# Substitutions in an antibody Fv against a Dabb family protein

The target is a Dabb family protein from Microbacteriaceae.

Target sequence: MTLRHIVSWKLAETDPELNRQQRRAIADALETLPALIPEILRLEVGSNIRESDTAHDVVLVADYADEAALDAYIVHPEHEKVAAFVRGLAASRVSVDYLV

Starting Fv, numbered sequentially along each chain: VH: EVQLQQSGPELVQPGASVKISCKTSGYISKFFLLHWVKQSHGKSLEWIGGIVPGYGFTSYKQSFKDKATLTVDKSSSTAYMELNSLTSEDSAVYYCATTVGDYWGQGTLVTVSA VL: DILLTQSPAILSVSPGERVSFSCRASQSFDNYIHWFQQRINGSPRLLIEYTSKLASGIPSRFSGSGSGTDFTLTINSVESEDIADYYCQQDEHWPWTFGSGTKLEIK

Co-folded model of the target and the binder:
Amino acid sequence: MTLRHIVSWKLAETDPELNRQQRRAIADALETLPALIPEILRLEVGSNIRESDTAHDVVLVADYADEAALDAYIVHPEHEKVAAFVRGLAASRVSVDYLV
Amino acid sequence: EVQLQQSGPELVQPGASVKISCKTSGYISKFFLLHWVKQSHGKSLEWIGGIVPGYGFTSYKQSFKDKATLTVDKSSSTAYMELNSLTSEDSAVYYCATTVGDYWGQGTLVTVSA
Amino acid sequence: DILLTQSPAILSVSPGERVSFSCRASQSFDNYIHWFQQRINGSPRLLIEYTSKLASGIPSRFSGSGSGTDFTLTINSVESEDIADYYCQQDEHWPWTFGSGTKLEIK
Repeated sequence: MTLRHIVSWKLAETDPELNRQQRRAIADALETLPALIPEILRLEVGSNIRESDTAHDVVLVADYADEAALDAYIVHPEHEKVAAFVRGLAASRVSVDYLV
Repeated sequence: EVQLQQSGPELVQPGASVKISCKTSGYISKFFLLHWVKQSHGKSLEWIGGIVPGYGFTSYKQSFKDKATLTVDKSSSTAYMELNSLTSEDSAVYYCATTVGDYWGQGTLVTVSA
Repeated sequence: DILLTQSPAILSVSPGERVSFSCRASQSFDNYIHWFQQRINGSPRLLIEYTSKLASGIPSRFSGSGSGTDFTLTINSVESEDIADYYCQQDEHWPWTFGSGTKLEIK
């Protein structure tokens, strides 16, 4: 049984070119984490391709063994650095955690 | 460990501009995020905006968008905040700070005098 | 903008007493609330991050708790060095905001 952690962000940047550059930078930052945090079983970052009033800009999909592994990831120093970077660029954030 | 050293106090006239520096030392990731915070005398802290020096990305609170300009000189590891069109409302202590592992500069007092 | 309301503005306690600081948010959010101490003439100092995680080098007499819209910083036995202003801060929703602060005084 695996816990899937999904996080979606809407970025504060409204210029399309800068927004696209920030999505890439966020993906680069998040993708450094699997090598640093062994609790991450799988990690994928997606950039939104369909614009709408309800669309976000970037999504993280990551898998952990259980809630304890997710908690360890959340408080991990390397995660905290990347999370702060993303929060500095994001206007809003939503998340869903579920068992697969 | 990161250390943040800010420039010294400024006494300026209304309508002028001021540029405050924040020199960083220690290990810095390209995902490093630096914030600027205003504190008027006897009042709470107010977030102004942030800069990611590795990329040059900036973000500003709307009320500061036309007041503050954040820049970085990578060669000297120094970030800057320029405040324009100064009024007495801009008199405050200004801090640079990091988020995670939270380090703060010592603050820079700006006094706008008639 | 998310309003963080801290009450009361001033807490006055005796050494060794337990004290709690209140921070109420104008809307619910996850655990991205942090607490700072600011002594007179000092820079802010991180005490608690992510609602309840004790920051590096901070004494264990400090703790944080809460969820939804109501968050609390607690000092379980106040010492004279704890005289300061205390601020909550959220960085989950742009723009980032600070509470109005609570001043701790020792009787």

All structures and outcomes here are computed rather than measured, and real binding may differ.

## 1. Heavy L33->S

Heavy L33->S behaves as a compromised binder in prediction. The CDR-H1 leucine grazes target A84, F85 and G88, whereas serine keeps no stable contact. The pose shifts, trading several contacts elsewhere, which suggests that bulk here helps seat the Fv.

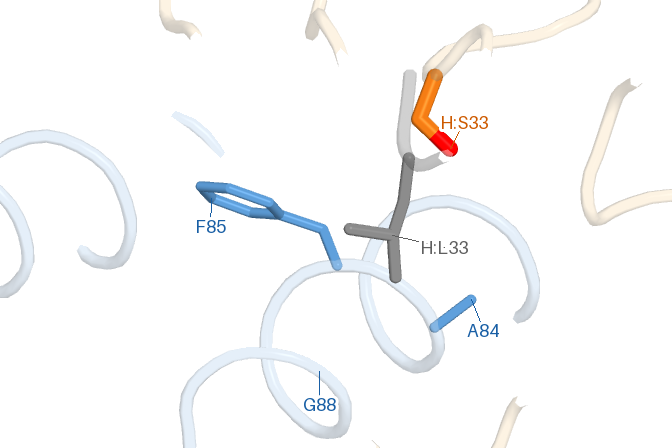
Heavy L33->S by target A84, F85 and G88, with the old side chain gray, the new one orange and the target blue. Only one of the repeated predictions is pictured each time, with dashes for its possible hydrogen bonds; the description keeps to bonds found in a majority of the models.

## 2. Heavy Y55->A

Against the baseline, heavy Y55->A is predicted to be far worse. The CDR-H2 tyrosine rests on target A25, and with alanine no reliable pose emerges. A methyl group probably cannot cover this helix surface as the ring does.

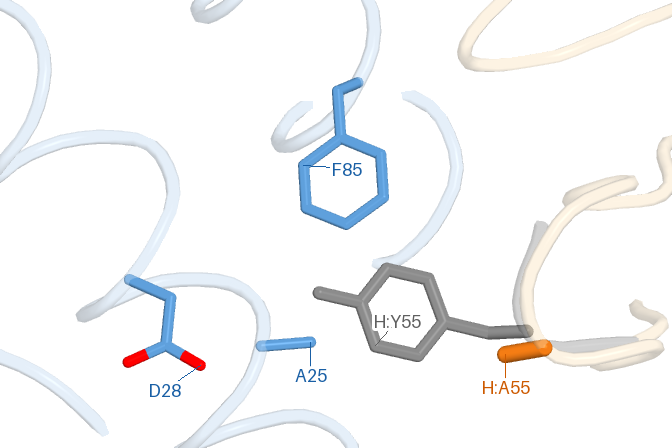
Heavy Y55->A, overlaid on the baseline pose, with target A25, D28 and F85.

## 3. Light W96->F

Given light W96->F, expected binding is essentially unaltered. The CDR-L3 tryptophan lies against target R87, and phenylalanine meets both R87 and G88. A smaller ring seems sufficient, but the baseline stays.

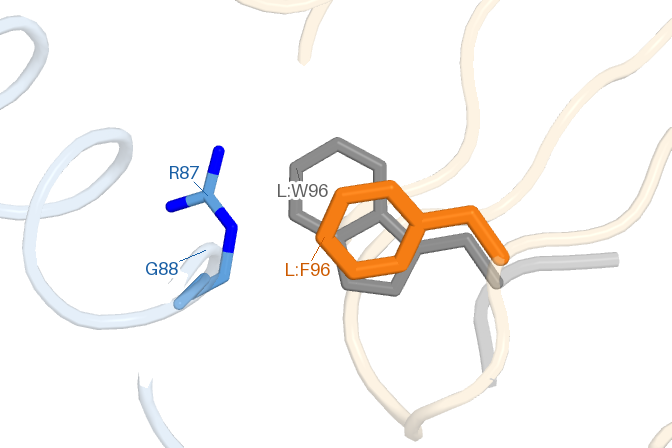
Light W96->F with target R87 and G88.

## 4. Heavy F57->S / light Y32->E / light W96->L

This candidate greatly hurts predicted binding, and its placement is uncertain. It removes the CDR-H2 ring covering target Q21, Q22, A25 and L89, along with the CDR-L1 and CDR-L3 rings against target R87. Lost aromatic packing is a plausible cause, though no substitution is isolated.

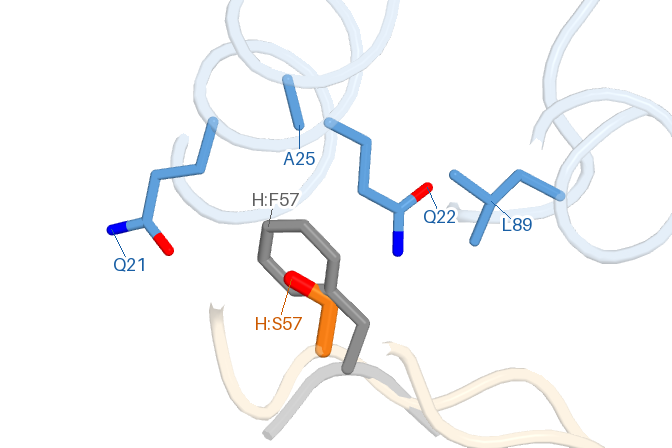
Heavy F57->S with target Q21, Q22, A25 and L89.

## 5. Heavy F31->L / heavy S59->R / light Y32->F

The prediction is a much worse binder, with no dependable pose. In the baseline, heavy F31 (CDR-H1) covers target D28, A29 and F85, heavy S59 (CDR-H2) skims target G88, and light Y32 meets target R87. Arginine might crowd the space beside G88, but the other substitutions could also be responsible.

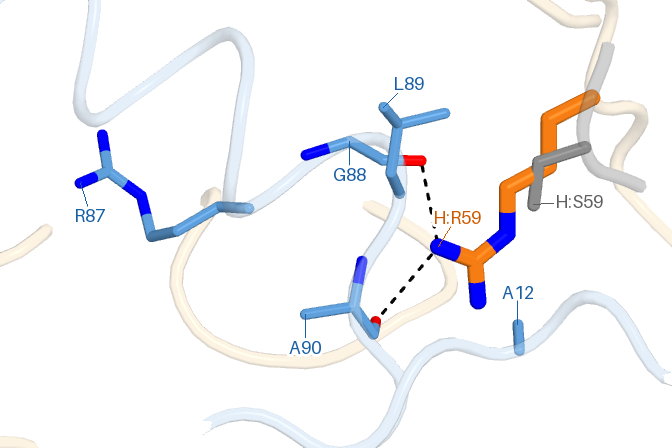
Heavy S59->R with target A12, R87, G88, L89 and A90.

## 6. Heavy V52->L

With heavy V52->L, binding would probably be compromised. Both side chains meet target F85 from CDR-H2, but the pose shifts and heavy Y55 picks up target D28. The longer leucine may fit only by displacing the Fv.

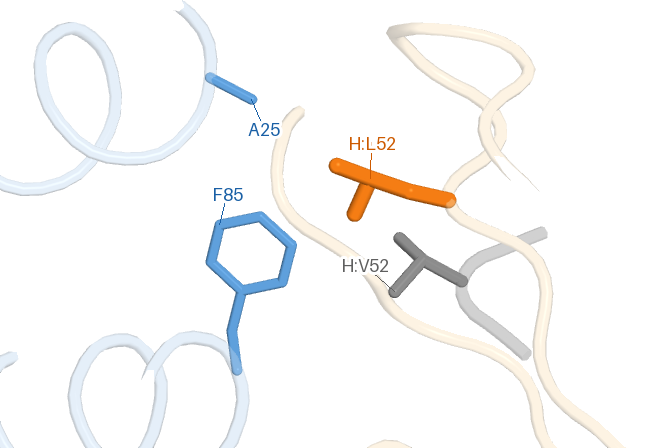
Heavy V52->L with target A25 and F85.

## 7. Heavy Y55->W / heavy T99->V / light D30->N

This variant behaves as a poorer binder in the model. Heavy W55 adds target F85 to the A25 contact, and heavy V99 in CDR-H3 sits more firmly on target A84. In CDR-L1, neutral light N30 gives up the salt bridge to target R93. That loss may outweigh the added packing.

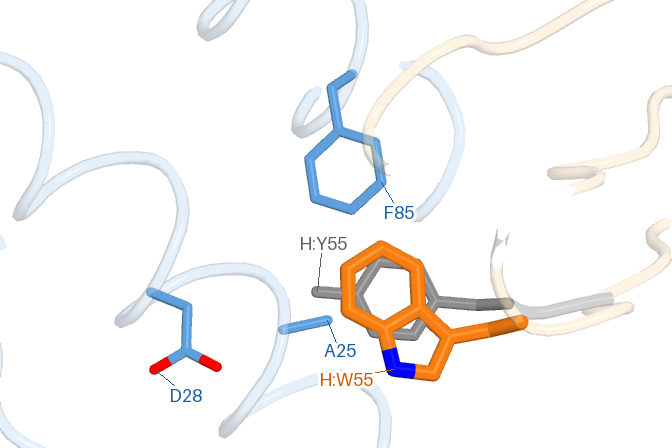
Heavy Y55->W with target A25, D28 and F85.

## 8. Heavy Y55->S / heavy F57->L / heavy V100->Y

The computed result is far worse than the baseline, without a trustworthy pose. Both CDR-H2 rings over target A25 disappear, while a bulky tyrosine replaces a CDR-H3 valine that just reached target A84. Shrinking heavy Y55 was already costly alone and may contribute here.

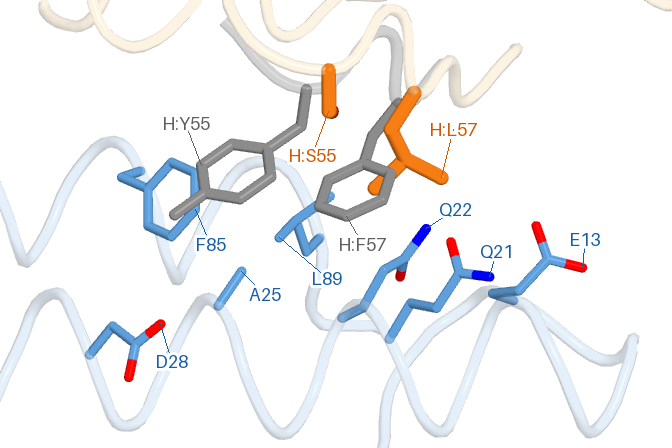
Heavy F57->L / heavy Y55->S, overlaid on the baseline pose, with target Q21, Q22, A25, F85 and L89.

## 9. Light Y32->E / light D91->Q / light W94->F

Given these substitutions, expected binding is sharply diminished, and the pose is unresolved. Target R87 normally has light Y32 against it, plus a salt bridge and backbone hydrogen bond from light D91 in CDR-L3. Glutamine cannot form that salt bridge, and the Y32 ring is gone too. These losses plausibly matter more than altering light W94, which only brushes target A12, A90 and A91.

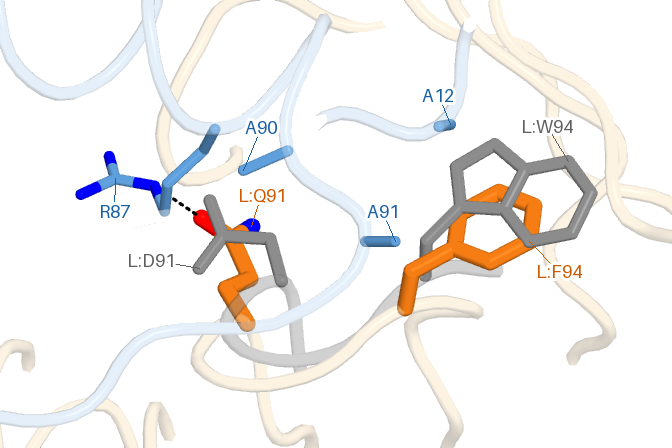
Light W94->F / light D91->Q with target A12, R87, A90 and A91.

## 10. Heavy F31->A / heavy V52->I / light Y32->H

The combination hurts modelled binding and gives a different pose. Heavy A31 meets target F85 and L89 instead of D28, A29 and F85, while heavy I52 stays on F85. Light H32 leaves target R87 to hydrogen-bond with target E31 and the V45 backbone. These bonds apparently do not repay the loss of the original arrangement.

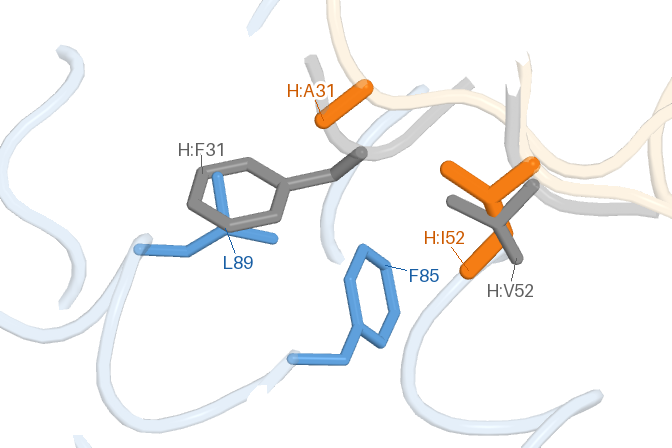
Heavy F31->A / heavy V52->I with target F85 and L89, the old binder overlaid on the new pose.

## 11. Heavy F31->Y / light E92->D / light W94->V

The prediction is a better binder, and all three substitutions enter the baseline. Heavy Y31 keeps target A29 and F85 but releases D28. In CDR-L3, light D92 forms a salt bridge with target R93, where glutamate only grazed R87. Light V94 trades tryptophan's loose contacts for packing against target G88 and a backbone-to-backbone hydrogen bond with A90.

Light H93 also gains target A91, and framework light E49 no longer lies near the like-charged target E80. Shorter side chains may let CDR-L3 settle closer, though credit cannot be divided.

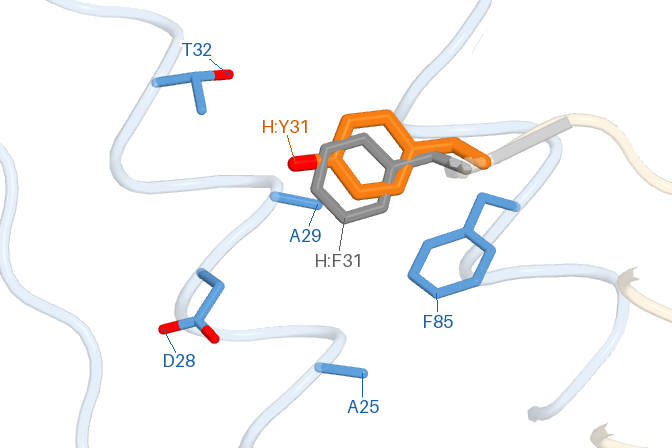
Heavy F31->Y with target A25, D28, A29, T32 and F85.

## 12. Light H93->V

With light H93->V, binding would probably improve, so it is carried forward. Histidine met only target A91, whereas valine lies along A90, A91 and S92, where a loop enters a strand. Light W96 gains packing and a backbone hydrogen bond at target R87, although light K53 loses its salt bridge to target E80. A compact, branched side chain seems to suit this stretch of small residues.

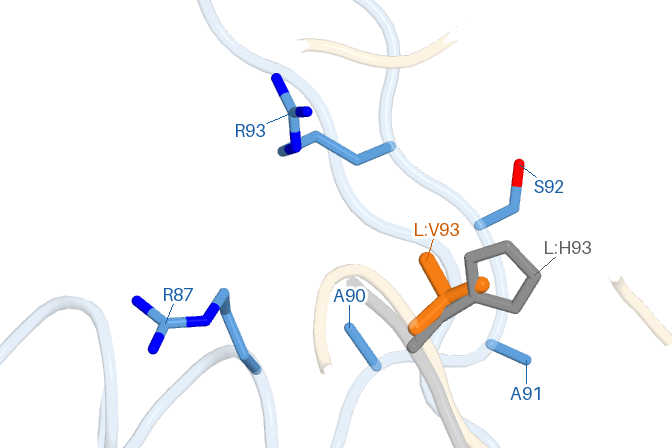
Light H93->V with target R87, A90, A91, S92 and R93.

## 13. Heavy F57->N

Heavy F57->N behaves as a severely compromised binder in prediction. Phenylalanine spans target Q21, Q22, A25 and L89, while asparagine merely skims Q22, A25 and F85. Heavy L33 also loses its packing against target G88. A small polar amide probably cannot replace a ring bridging two helices.

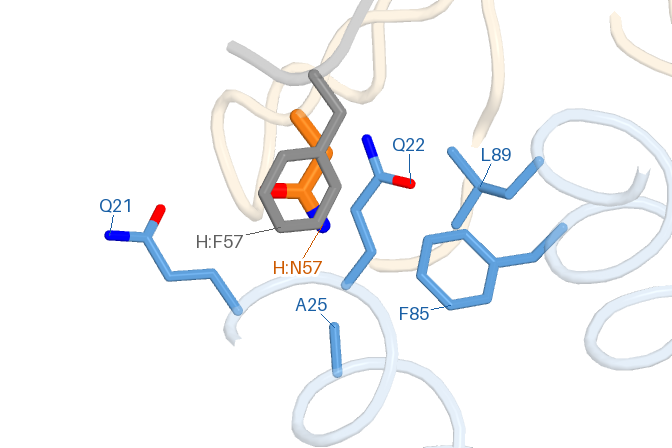
Heavy F57->N with target Q21, Q22, A25, F85 and L89.

## 14. Heavy F57->Q / heavy S59->P / light Y50->F

Against the baseline, this candidate is computed to be far worse. Heavy Q57 abandons the ring's partners for target F85. Heavy P59 contacts target G88 and L89 but cannot donate the hydrogen bond serine now makes to the G88 backbone. Light F50 in CDR-L2 leaves target E80 and only brushes R87. Heavy Y31 and L33 lose packing too. Removing heavy F57 may again be much of the cost.

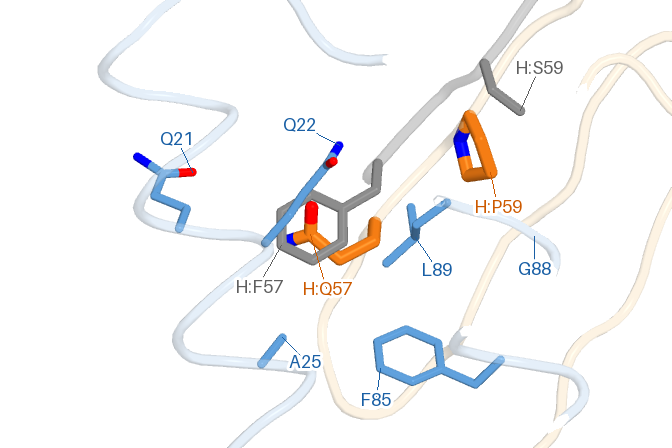
Heavy F57->Q / heavy S59->P with target Q21, Q22, A25, F85, G88 and L89.

## 15. Light K53->R

Given light K53->R, expected binding is about the same, and the baseline stays. Arginine restores the CDR-L2 salt bridge to target E80, which lysine now hardly reaches. The pair may be too exposed to water to add much.

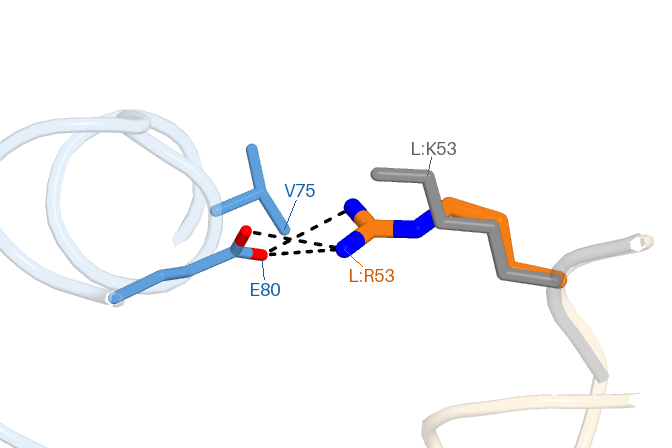
Light K53->R with target V75 and E80.

## 16. Heavy L33->H / light K53->R / light W96->Y

This combination helps predicted binding and becomes the baseline. Leucine rested on target G88, while heavy H33 fits against F85, G88 and L89 and hydrogen-bonds to the F85 backbone. Light Y96 releases target R87, keeps G88 and moves its hydrogen bond to the G88 backbone. Light R53 pairs with target E80. Since R53 alone was neutral, the gain probably involves one or both new rings, which combine packing with hydrogen bonding.

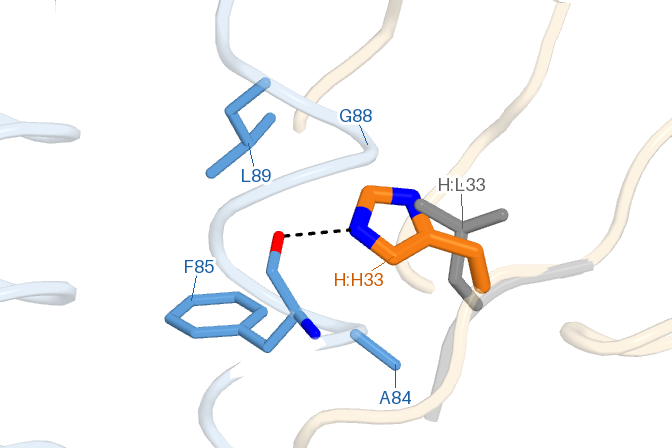
Heavy L33->H with target A84, F85, G88 and L89.

## 17. Light D92->N

For light D92->N, the prediction is no real change in binding, and aspartate stays. Asparagine loses the salt bridge to target R93 and only grazes R87 and R93. The bridge seems dispensable, perhaps because light D30 also pairs with R93.

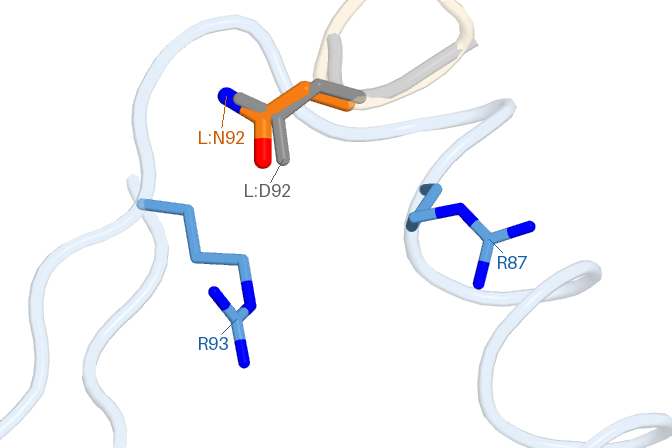
Light D92->N with target R87 and R93.

## 18. Heavy Y55->S / heavy F57->N / heavy T99->A

With these substitutions, binding would probably be badly compromised. Heavy S55 loses the tyrosine's hold on target A25 and F85, heavy N57 retains just a faint contact with F85, and heavy A99 loosens from target A84. As in the single substitutions, the CDR-H2 rings appear hard to spare.

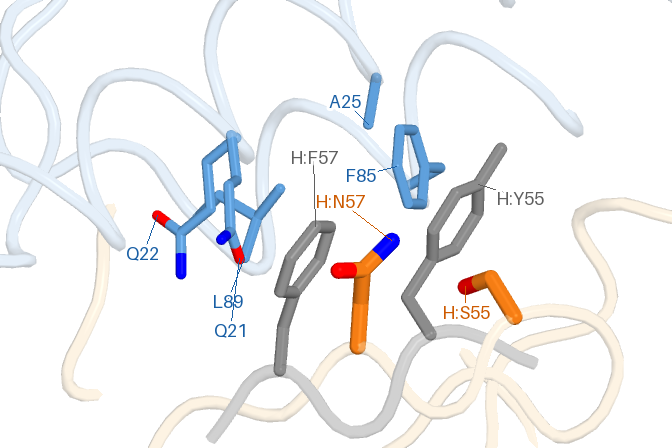
Heavy F57->N / heavy Y55->S with target Q21, Q22, A25, F85 and L89.

## Final design

Candidate 16 is the overall best, with a confidently modelled interface and far better predicted binding than the start. It carries heavy F31->Y / L33->H and light K53->R / E92->D / H93->V / W94->V / W96->Y.

Final sequence: VH: EVQLQQSGPELVQPGASVKISCKTSGYISKYFHLHWVKQSHGKSLEWIGGIVPGYGFTSYKQSFKDKATLTVDKSSSTAYMELNSLTSEDSAVYYCATTVGDYWGQGTLVTVSA VL: DILLTQSPAILSVSPGERVSFSCRASQSFDNYIHWFQQRINGSPRLLIEYTSRLASGIPSRFSGSGSGTDFTLTINSVESEDIADYYCQQDDVVPYTFGSGTKLEIK

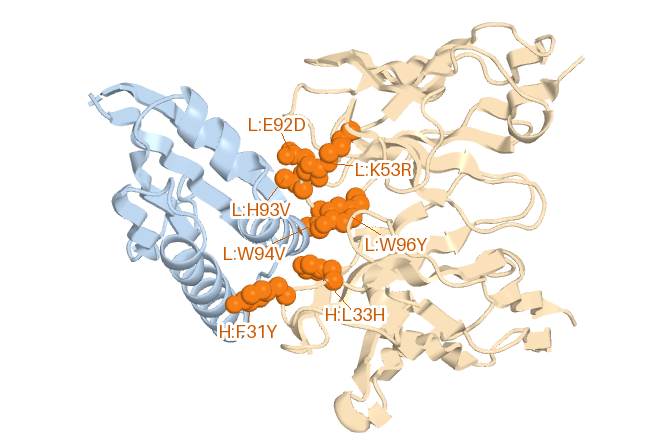
The final complex, target pale blue and binder pale orange, with side chains that differ from the start as orange spheres.

## What the target wants

The predictions favor aromatic rings at heavy 55 and 57, covering the helical surface of target Q21, Q22, A25, F85 and L89. Around target F85 and G88, they favor tyrosine at heavy 31, valine at heavy 52, and backbone hydrogen-bond donors: heavy H33, heavy S59 and light Y96. Along target G88 to S92, compact valines at light 93 and 94 fit well. Target R87 and R93 are best met by light Y32 and the acidic light D30 and D91. Much of this support comes from combined substitutions, while the salt bridges from light 53 and 92 look optional.

The predictions argue against shrinking heavy 55 or 57, serine at heavy 33 and leucine at heavy 52. Neutralizing light D30 or D91, or replacing light Y32, also looks risky, though each was tried only in combination.